Designing a minibinder against an archaeal nucleotidyltransferase domain-containing protein

Target sequence: MLSDRLIQQLKRDSDVIAVFLFGSQVKGTARPYSDYDYCIITKTDITRKKRKELLSLSSKYVDMTVLSDLPPTIKFRVFKEGKPLFIKDKHYLRWVMIRTVKEYLDCKSMLERVARRVLA

Starting binder sequence: MSERERKILRVVRALAREIRRVFKEMLERSGASSADDDDDDGDDGEEWLAEVTSDILRVLVERARRLFA

In silico complex, binder last:
């Protein structure tokens, strides 16, 4: 689990919008020996130095990821399966979620599969 | 309304319900400690979700029109 100290450090970081718990810890289906996966949602214009700083928080048992690094289908799964640990800016998060839905629909043929089933 | 248009609306409604459910369940997983500071915004969560749903519907209508193109 992410320590309280680290959570507060992330809350204080002005580039951090939200942090989600993601992966095997979601929905109470944690496996024995599972690592904890965290997804950091940032502003879109963070520096390479800031990105490296955030990723460096990973350790043996804690895996840190930045949402913008993920493929669209994985981004959507963060929202579908992840647990928000904190959200600093709901307005910005809404924009990120809508952008993620757009990318997901364009990248995955879900709309076409549903349409084929319904329109056939 | 044409048969095709009725089918498109069915697709849009089904996808919108599913995506809204995803985001609603996300908020429920967050509980009092993550989505709302101090948890004094119960109706604020419903308003936020309604705004998200409206945005999703616009996206879905735009994308569904491509099925006729």
């Amino acid at each position: 689990m992410l320590s309280d100290r680290l959570i507060q450090q992330l809350k204080r970081d002005s580039d951090v919008i939200a942090v989600f718990l993601f992966g095997s810890q979601v929905k109470g289906t944690a496996r024995p020996y599972s690592d904890y996966d965290y997804c950091i949602i940032t502003k879109t214009d963070i520096t390479r130095k800031k990105r490296k700083e955030l990723l460096s928080l990973s350790s043996k048992y804690v895996d840190m990821t930045v949402l913008s690094d993920l493929p669209p289908t994985i981004k959507f799964r963060v929202f579908k399966e992840g647990k928000p640990l904190f959200i600093k800016d709901k307005h910005y998060l809404r924009w990120v979620m809508i952008r993620t839905v757009k990318e997901y629909l364009d990248c995955k043929s879900m709309l076409e599969r549903v349409a084929r089933r319904v329109l056939a | 309304m044409s048969e095709r248009e009725r089918k498109i609306l069915r697709v849009v409604r089904a996808l919108a319900r599913e995506i809204r459910r995803v985001f609603k369940e996300m908020l429920e997983r967050s509980g009092a400690s993550s989505a709302d500071d101090d948890d004094d915004d119960g109706d604020d969560g419903e308003e936020w979700l309604a705004e998200v749903t409206s945005d999703i519907l616009r996206v879905l209508v735009e994308r569904a029109r491509r099925l006729f193109a």

All structures and binding effects described here come from computation, and none has been measured.

1. Problem: How does the binder edit R4H/A64L compare with the starting design? Solution: It underperforms in silico, so the start remains the working design. Binder R4 in helix 1 and A64 in helix 2 only graze target L119 and L111, respectively. The variant has no reliable predicted pose, and such faint contacts do not explain the decline.

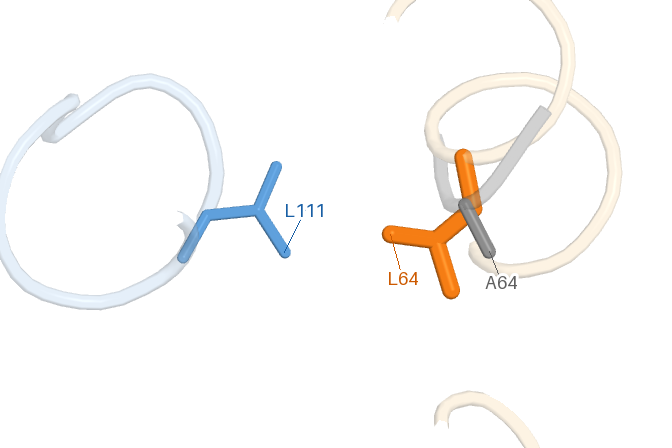
A64L near target L111, with the old side chain in gray, the new one in orange and target residues in blue. Each close-up shows one of several predicted models, with close polar atoms joined by dashes; a bond that most other predictions lack is treated as absent in the text.

2. Problem: What does D37E do in the binder's loop? Solution: It performs about level with the working design in silico and is not kept. Neither acid holds a steady target contact, which probably explains the tolerance. Elsewhere, binder V11 trades target V114 for L119, binder L15 picks up V114, and binder K7 loses target V118.

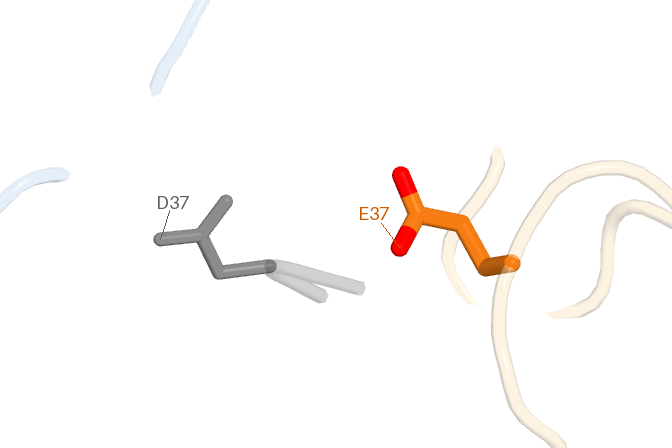
D37E, with the old binder overlaid on the new pose and no target residue near enough to draw.

3. Problem: How does K7E/M26V fare in helix 1? Solution: The pair underperforms in silico and is dropped. Binder K7 lies against target V118 and L119, while binder M26 reaches a hydrophobic patch of target F20, F79, P84 and M97. The variant's placement is uncertain. Valine may be too short for that patch, but the charge reversal could also contribute.

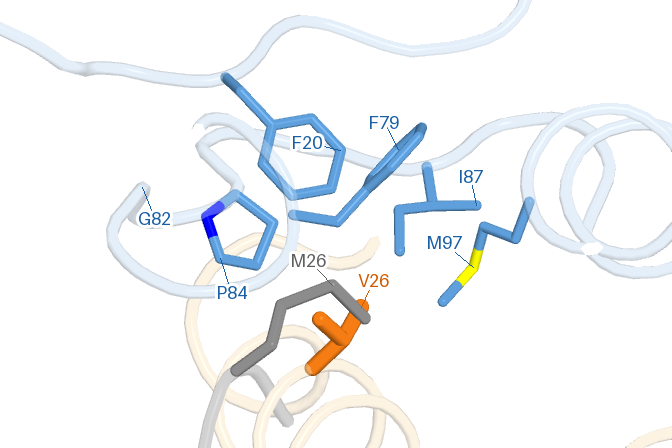
M26V among target F20, F79, P84 and M97.

4. Problem: What follows from D36P/D55L? Solution: In silico this variant underperforms, and the working design stands. Binder D36 in the loop just brushes target K90, but binder D55 in helix 2 forms a salt bridge with target R94 and rests on I98. No dependable pose emerges. Leucine cannot pair with arginine, a plausible cost, though proline may also constrain the loop.

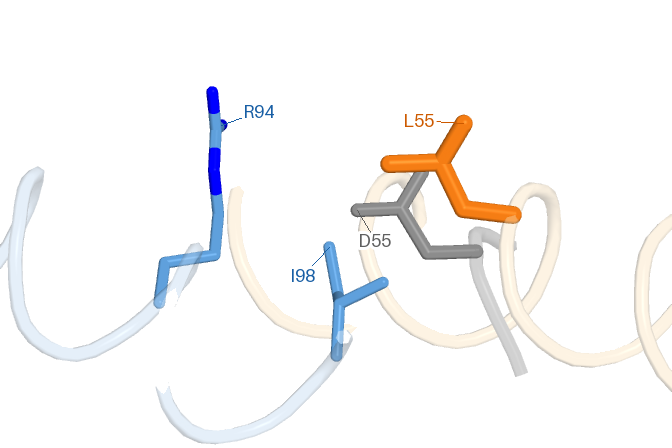
D55L beside target R94 and I98.

5. Problem: What is the effect of W48E in helix 2? Solution: It underperforms by a wide margin in silico and is discarded. Binder W48 hydrogen-bonds to the backbone of target K90 and packs against R94 and M97. The variant cannot be placed with confidence. Despite the positive charges nearby, glutamate seems a poor substitute for a broad ring that can also donate a hydrogen bond.

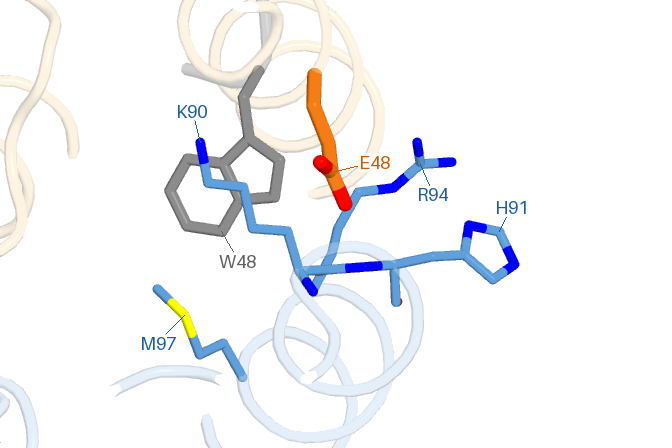
W48E overlaid on the earlier design's pose, near target K90, R94 and M97.

6. Problem: How does R29M in helix 1 compare? Solution: The edit heavily underperforms in silico and is not carried forward. Binder R29 hydrogen-bonds to the backbone of target F79, K80 and G82, where a target helix ends, and leans on E81 and K83. The variant's pose is unresolved. Methionine offers length but no side-chain donors, suggesting that arginine's grip on the backbone is what matters.

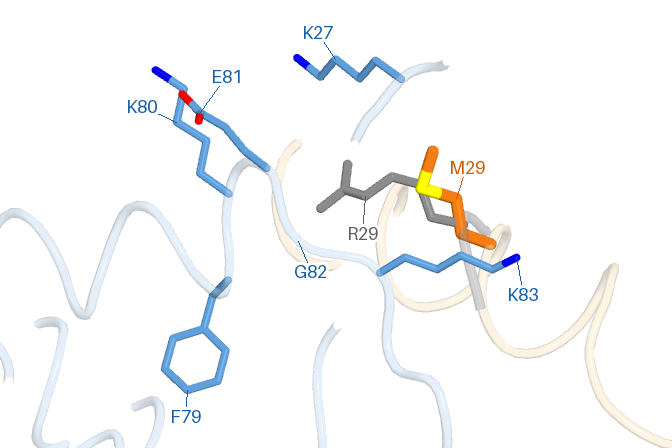
R29M overlaid on the earlier design's pose, near target F79, K80 and G82.

7. Problem: What happens with A35N/D55N? Solution: The working design stays, as the pair underperforms in silico. Binder A35 in the loop hardly reaches target K90. At binder position 55, asparagine keeps roughly aspartate's shape but lacks the charge that pairs with target R94. That points to the salt bridge, although the variant has no trustworthy pose and the loop edit clouds the comparison.

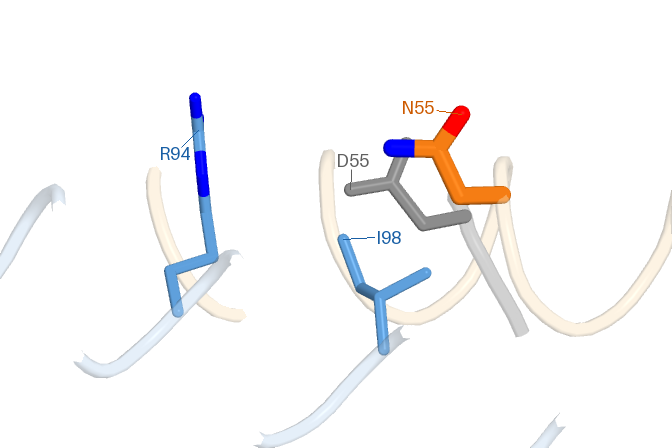
D55N next to target R94 and I98.

8. Problem: How does D55Y fare alone? Solution: It underperforms in silico and is set aside. No reliable pose shows whether tyrosine can take over binder D55's packing on target I98, and it cannot supply the salt bridge to R94. This trial isolates the position. Since leucine, asparagine and tyrosine all remove the negative charge, its loss is the simplest shared explanation.

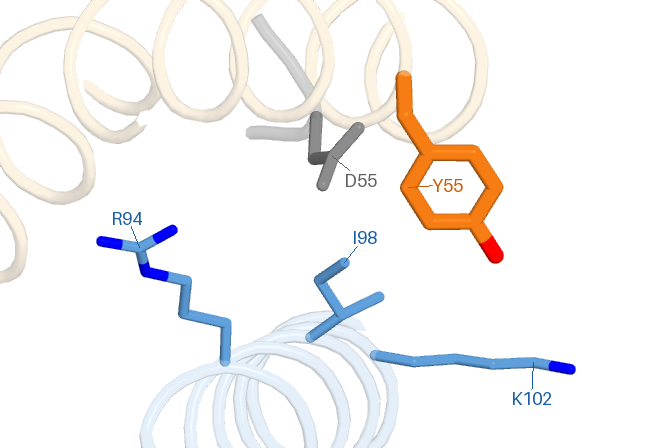
D55Y with target R94, I98 and K102.

9. Problem: What does L15Q/R63S bring? Solution: This combination underperforms in silico and is dropped. Binder L15 in helix 1 packs against target M110, and binder R63 in helix 2 forms a salt bridge with target D106. The variant's placement is unclear. Glutamine makes a hydrophobic contact polar and serine removes a charge partner, so either edit could be responsible.

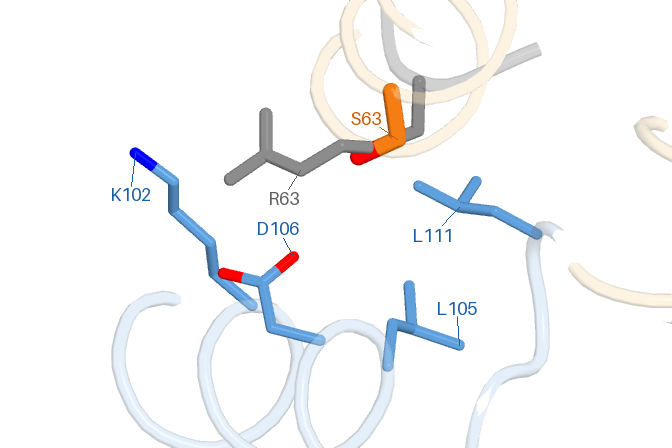
R63S near target K102, L105, D106 and L111.

10. Problem: What is the result of W48Y? Solution: It strongly outperforms the working design in silico and replaces it. Binder Y48 keeps the hydrogen bond to the backbone of target K90, adds one to the backbone of R94, and packs against both residues. Target M97, which the tryptophan touched, now meets binder V52. Tyrosine probably suits the site because it retains the ring that glutamate lacked while placing a hydroxyl within reach of the backbone.

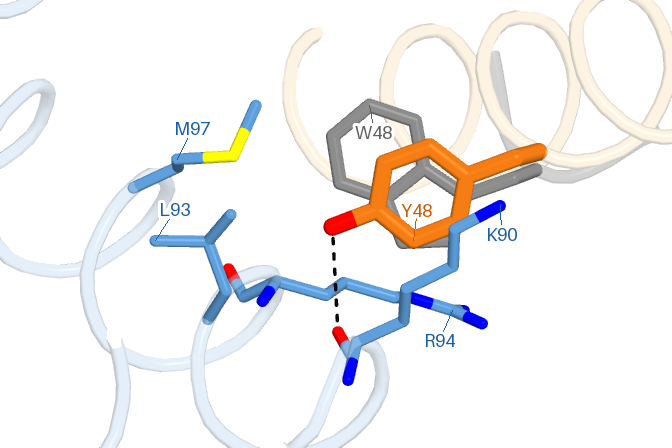
W48Y beside target K90, L93, R94 and M97.

11. Problem: How does D55L/R63Y compare with the working design, now carrying Y48? Solution: It underperforms severely in silico and is discarded. The edits remove the binder charges that pair with target R94 and D106, and no convincing pose remains. Losing both salt bridges is a likely cause, though the share of each edit is unknown.

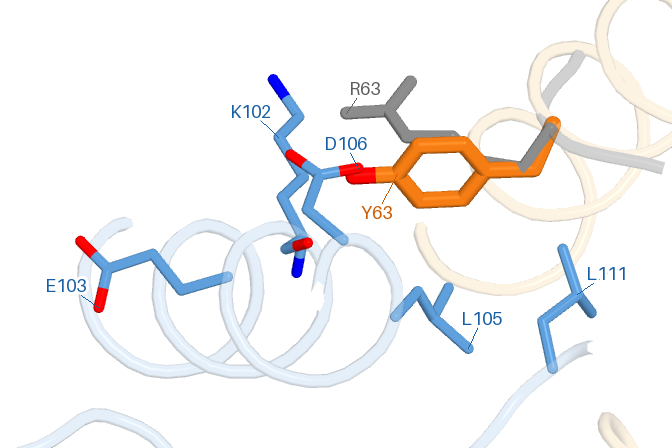
R63Y overlaid on the earlier design's pose, near target K102, L105 and D106.

12. Problem: What does I56L do in helix 2? Solution: In silico it greatly underperforms, leaving the working design unchanged. Binder I56 packs against target I98, whereas leucine meets V101 and K102 instead, and binder V52 loses target M97. The two side chains are the same size, so their different branching may alter how the helix sits.

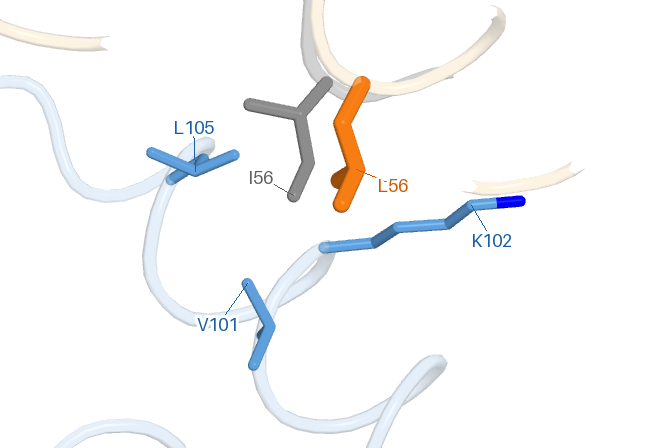
L56 of the I56L edit near target V101, K102 and L105, with the old binder overlaid on the new pose.

13. Problem: And I19L in helix 1? Solution: This edit underperforms by a large margin in silico and is not kept. Binder I19 rests on target V101, and the leucine variant has no dependable pose. Hydrophobicity is preserved, so the fit may rely on isoleucine's branch near the backbone, though the contacts cannot confirm it.

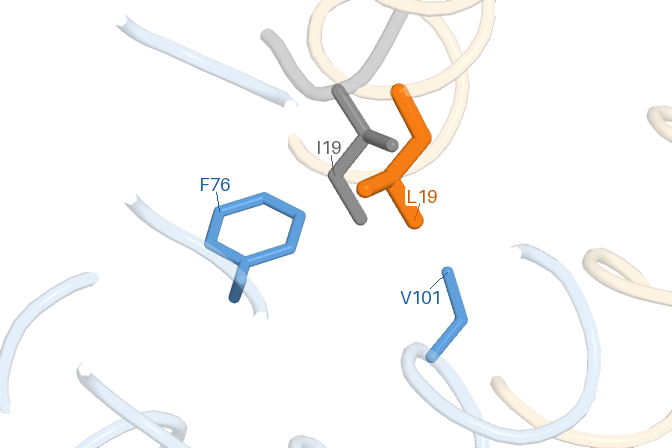
I19L facing target F76 and V101.

14. Problem: How does L60V/L67Y fare in helix 2? Solution: The pair far outperforms the working design in silico and takes its place. Binder V60 only skims target L105, which leucine packed against. Binder Y67 keeps the contact with target L111 and adds E112, perhaps through its larger ring.

In helix 1, binder R10 gains a hydrogen bond to the backbone of target V118 and packs on L119, while binder I19 reaches target F76. Binder V11 loses target V118, and binder I56 loses target I98, so that contact alone is unlikely to explain trial 12. The whole interface seems to resettle, and neither edit can be credited separately.

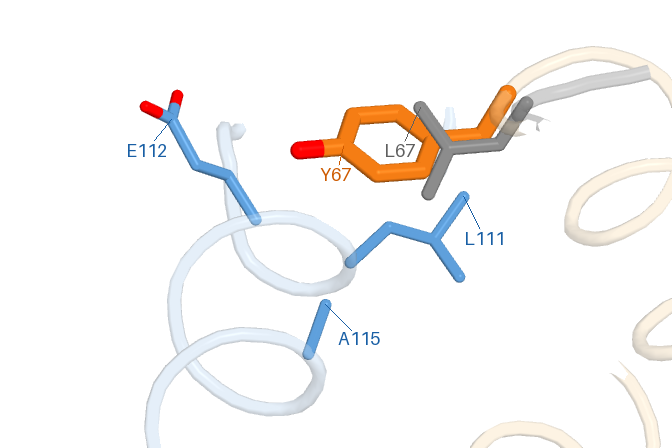
L67Y beside target L111, E112 and A115.

15. Problem: What comes of R17E/M26L in helix 1? Solution: The variant underperforms in silico, and the working design holds. Binder position 17 has no steady target contact with either charge. Binder L26 still meets target F20, F79 and P84 but misses M97. Shorter reach may be the cost, although the charge reversal could affect the binder's own helix.

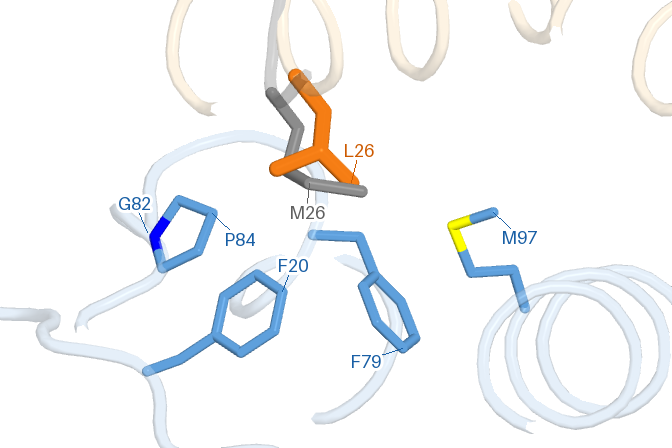
M26L among target F20, F79, P84 and M97.

16. Problem: How does M26L/D37E compare? Solution: It underperforms in silico and is dropped. Binder position 37 stays clear of the target, and binder L26 again loses target M97. Since D37E alone made little difference in the starting design, M26L is the likelier cause. Methionine's long, flexible chain appears to span this patch better than leucine or valine.

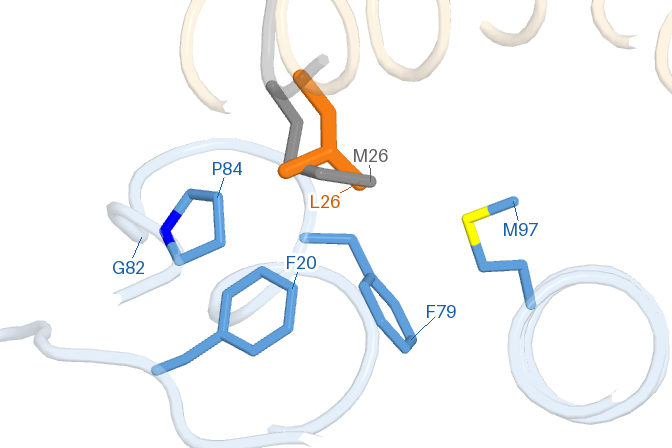
M26L with target F20, F79, G82, P84 and M97.

The best design overall carries W48Y/L60V/L67Y. It far outperforms the start in silico, and its interface is predicted with confidence.

Final binder sequence: MSERERKILRVVRALAREIRRVFKEMLERSGASSADDDDDDGDDGEEYLAEVTSDILRVVVERARRYFA

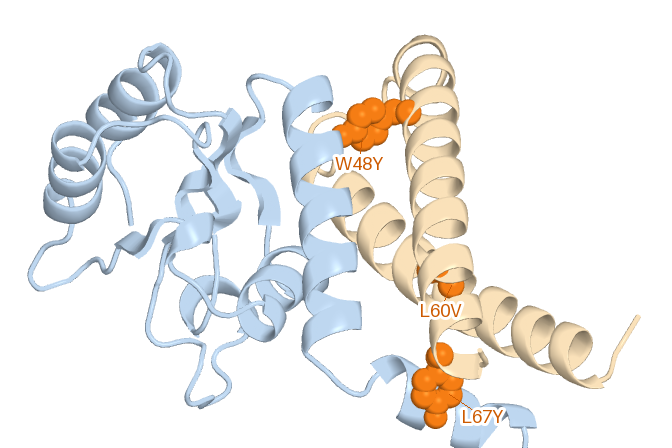
The final complex, with the target in pale blue, the binder in pale orange and side chains that differ from the start as orange spheres.

For this target, the predictions favor a hydrophobic binding face held by well-placed polar groups. In binder helix 1, that means methionine at 26 across target F20, F79, P84 and M97, isoleucine at 19 against target F76 and V101, and arginine at 29 to bond with the backbone of target F79, K80 and G82. Binder V11, L15, V22 and F23 extend the modelled hydrophobic face, and binder R10 reaches the backbone of target V118.

In binder helix 2, the predictions favor tyrosine at 48 against target K90 and R94, aspartate at 55 to pair with R94, and isoleucine at 56. Arginine at 63, opposite target D106, also looks worth keeping, though it was never edited alone. Binder V60 and Y67, the latter against target L111 and E112, are supported only as a pair.

The predictions argue against removing the charges at binder positions 29 and 55, replacing the ring at 48 with an acid, or shortening M26. They also warn against treating leucine as interchangeable with isoleucine at binder positions 19 and 56, where side-chain shape seems to matter greatly.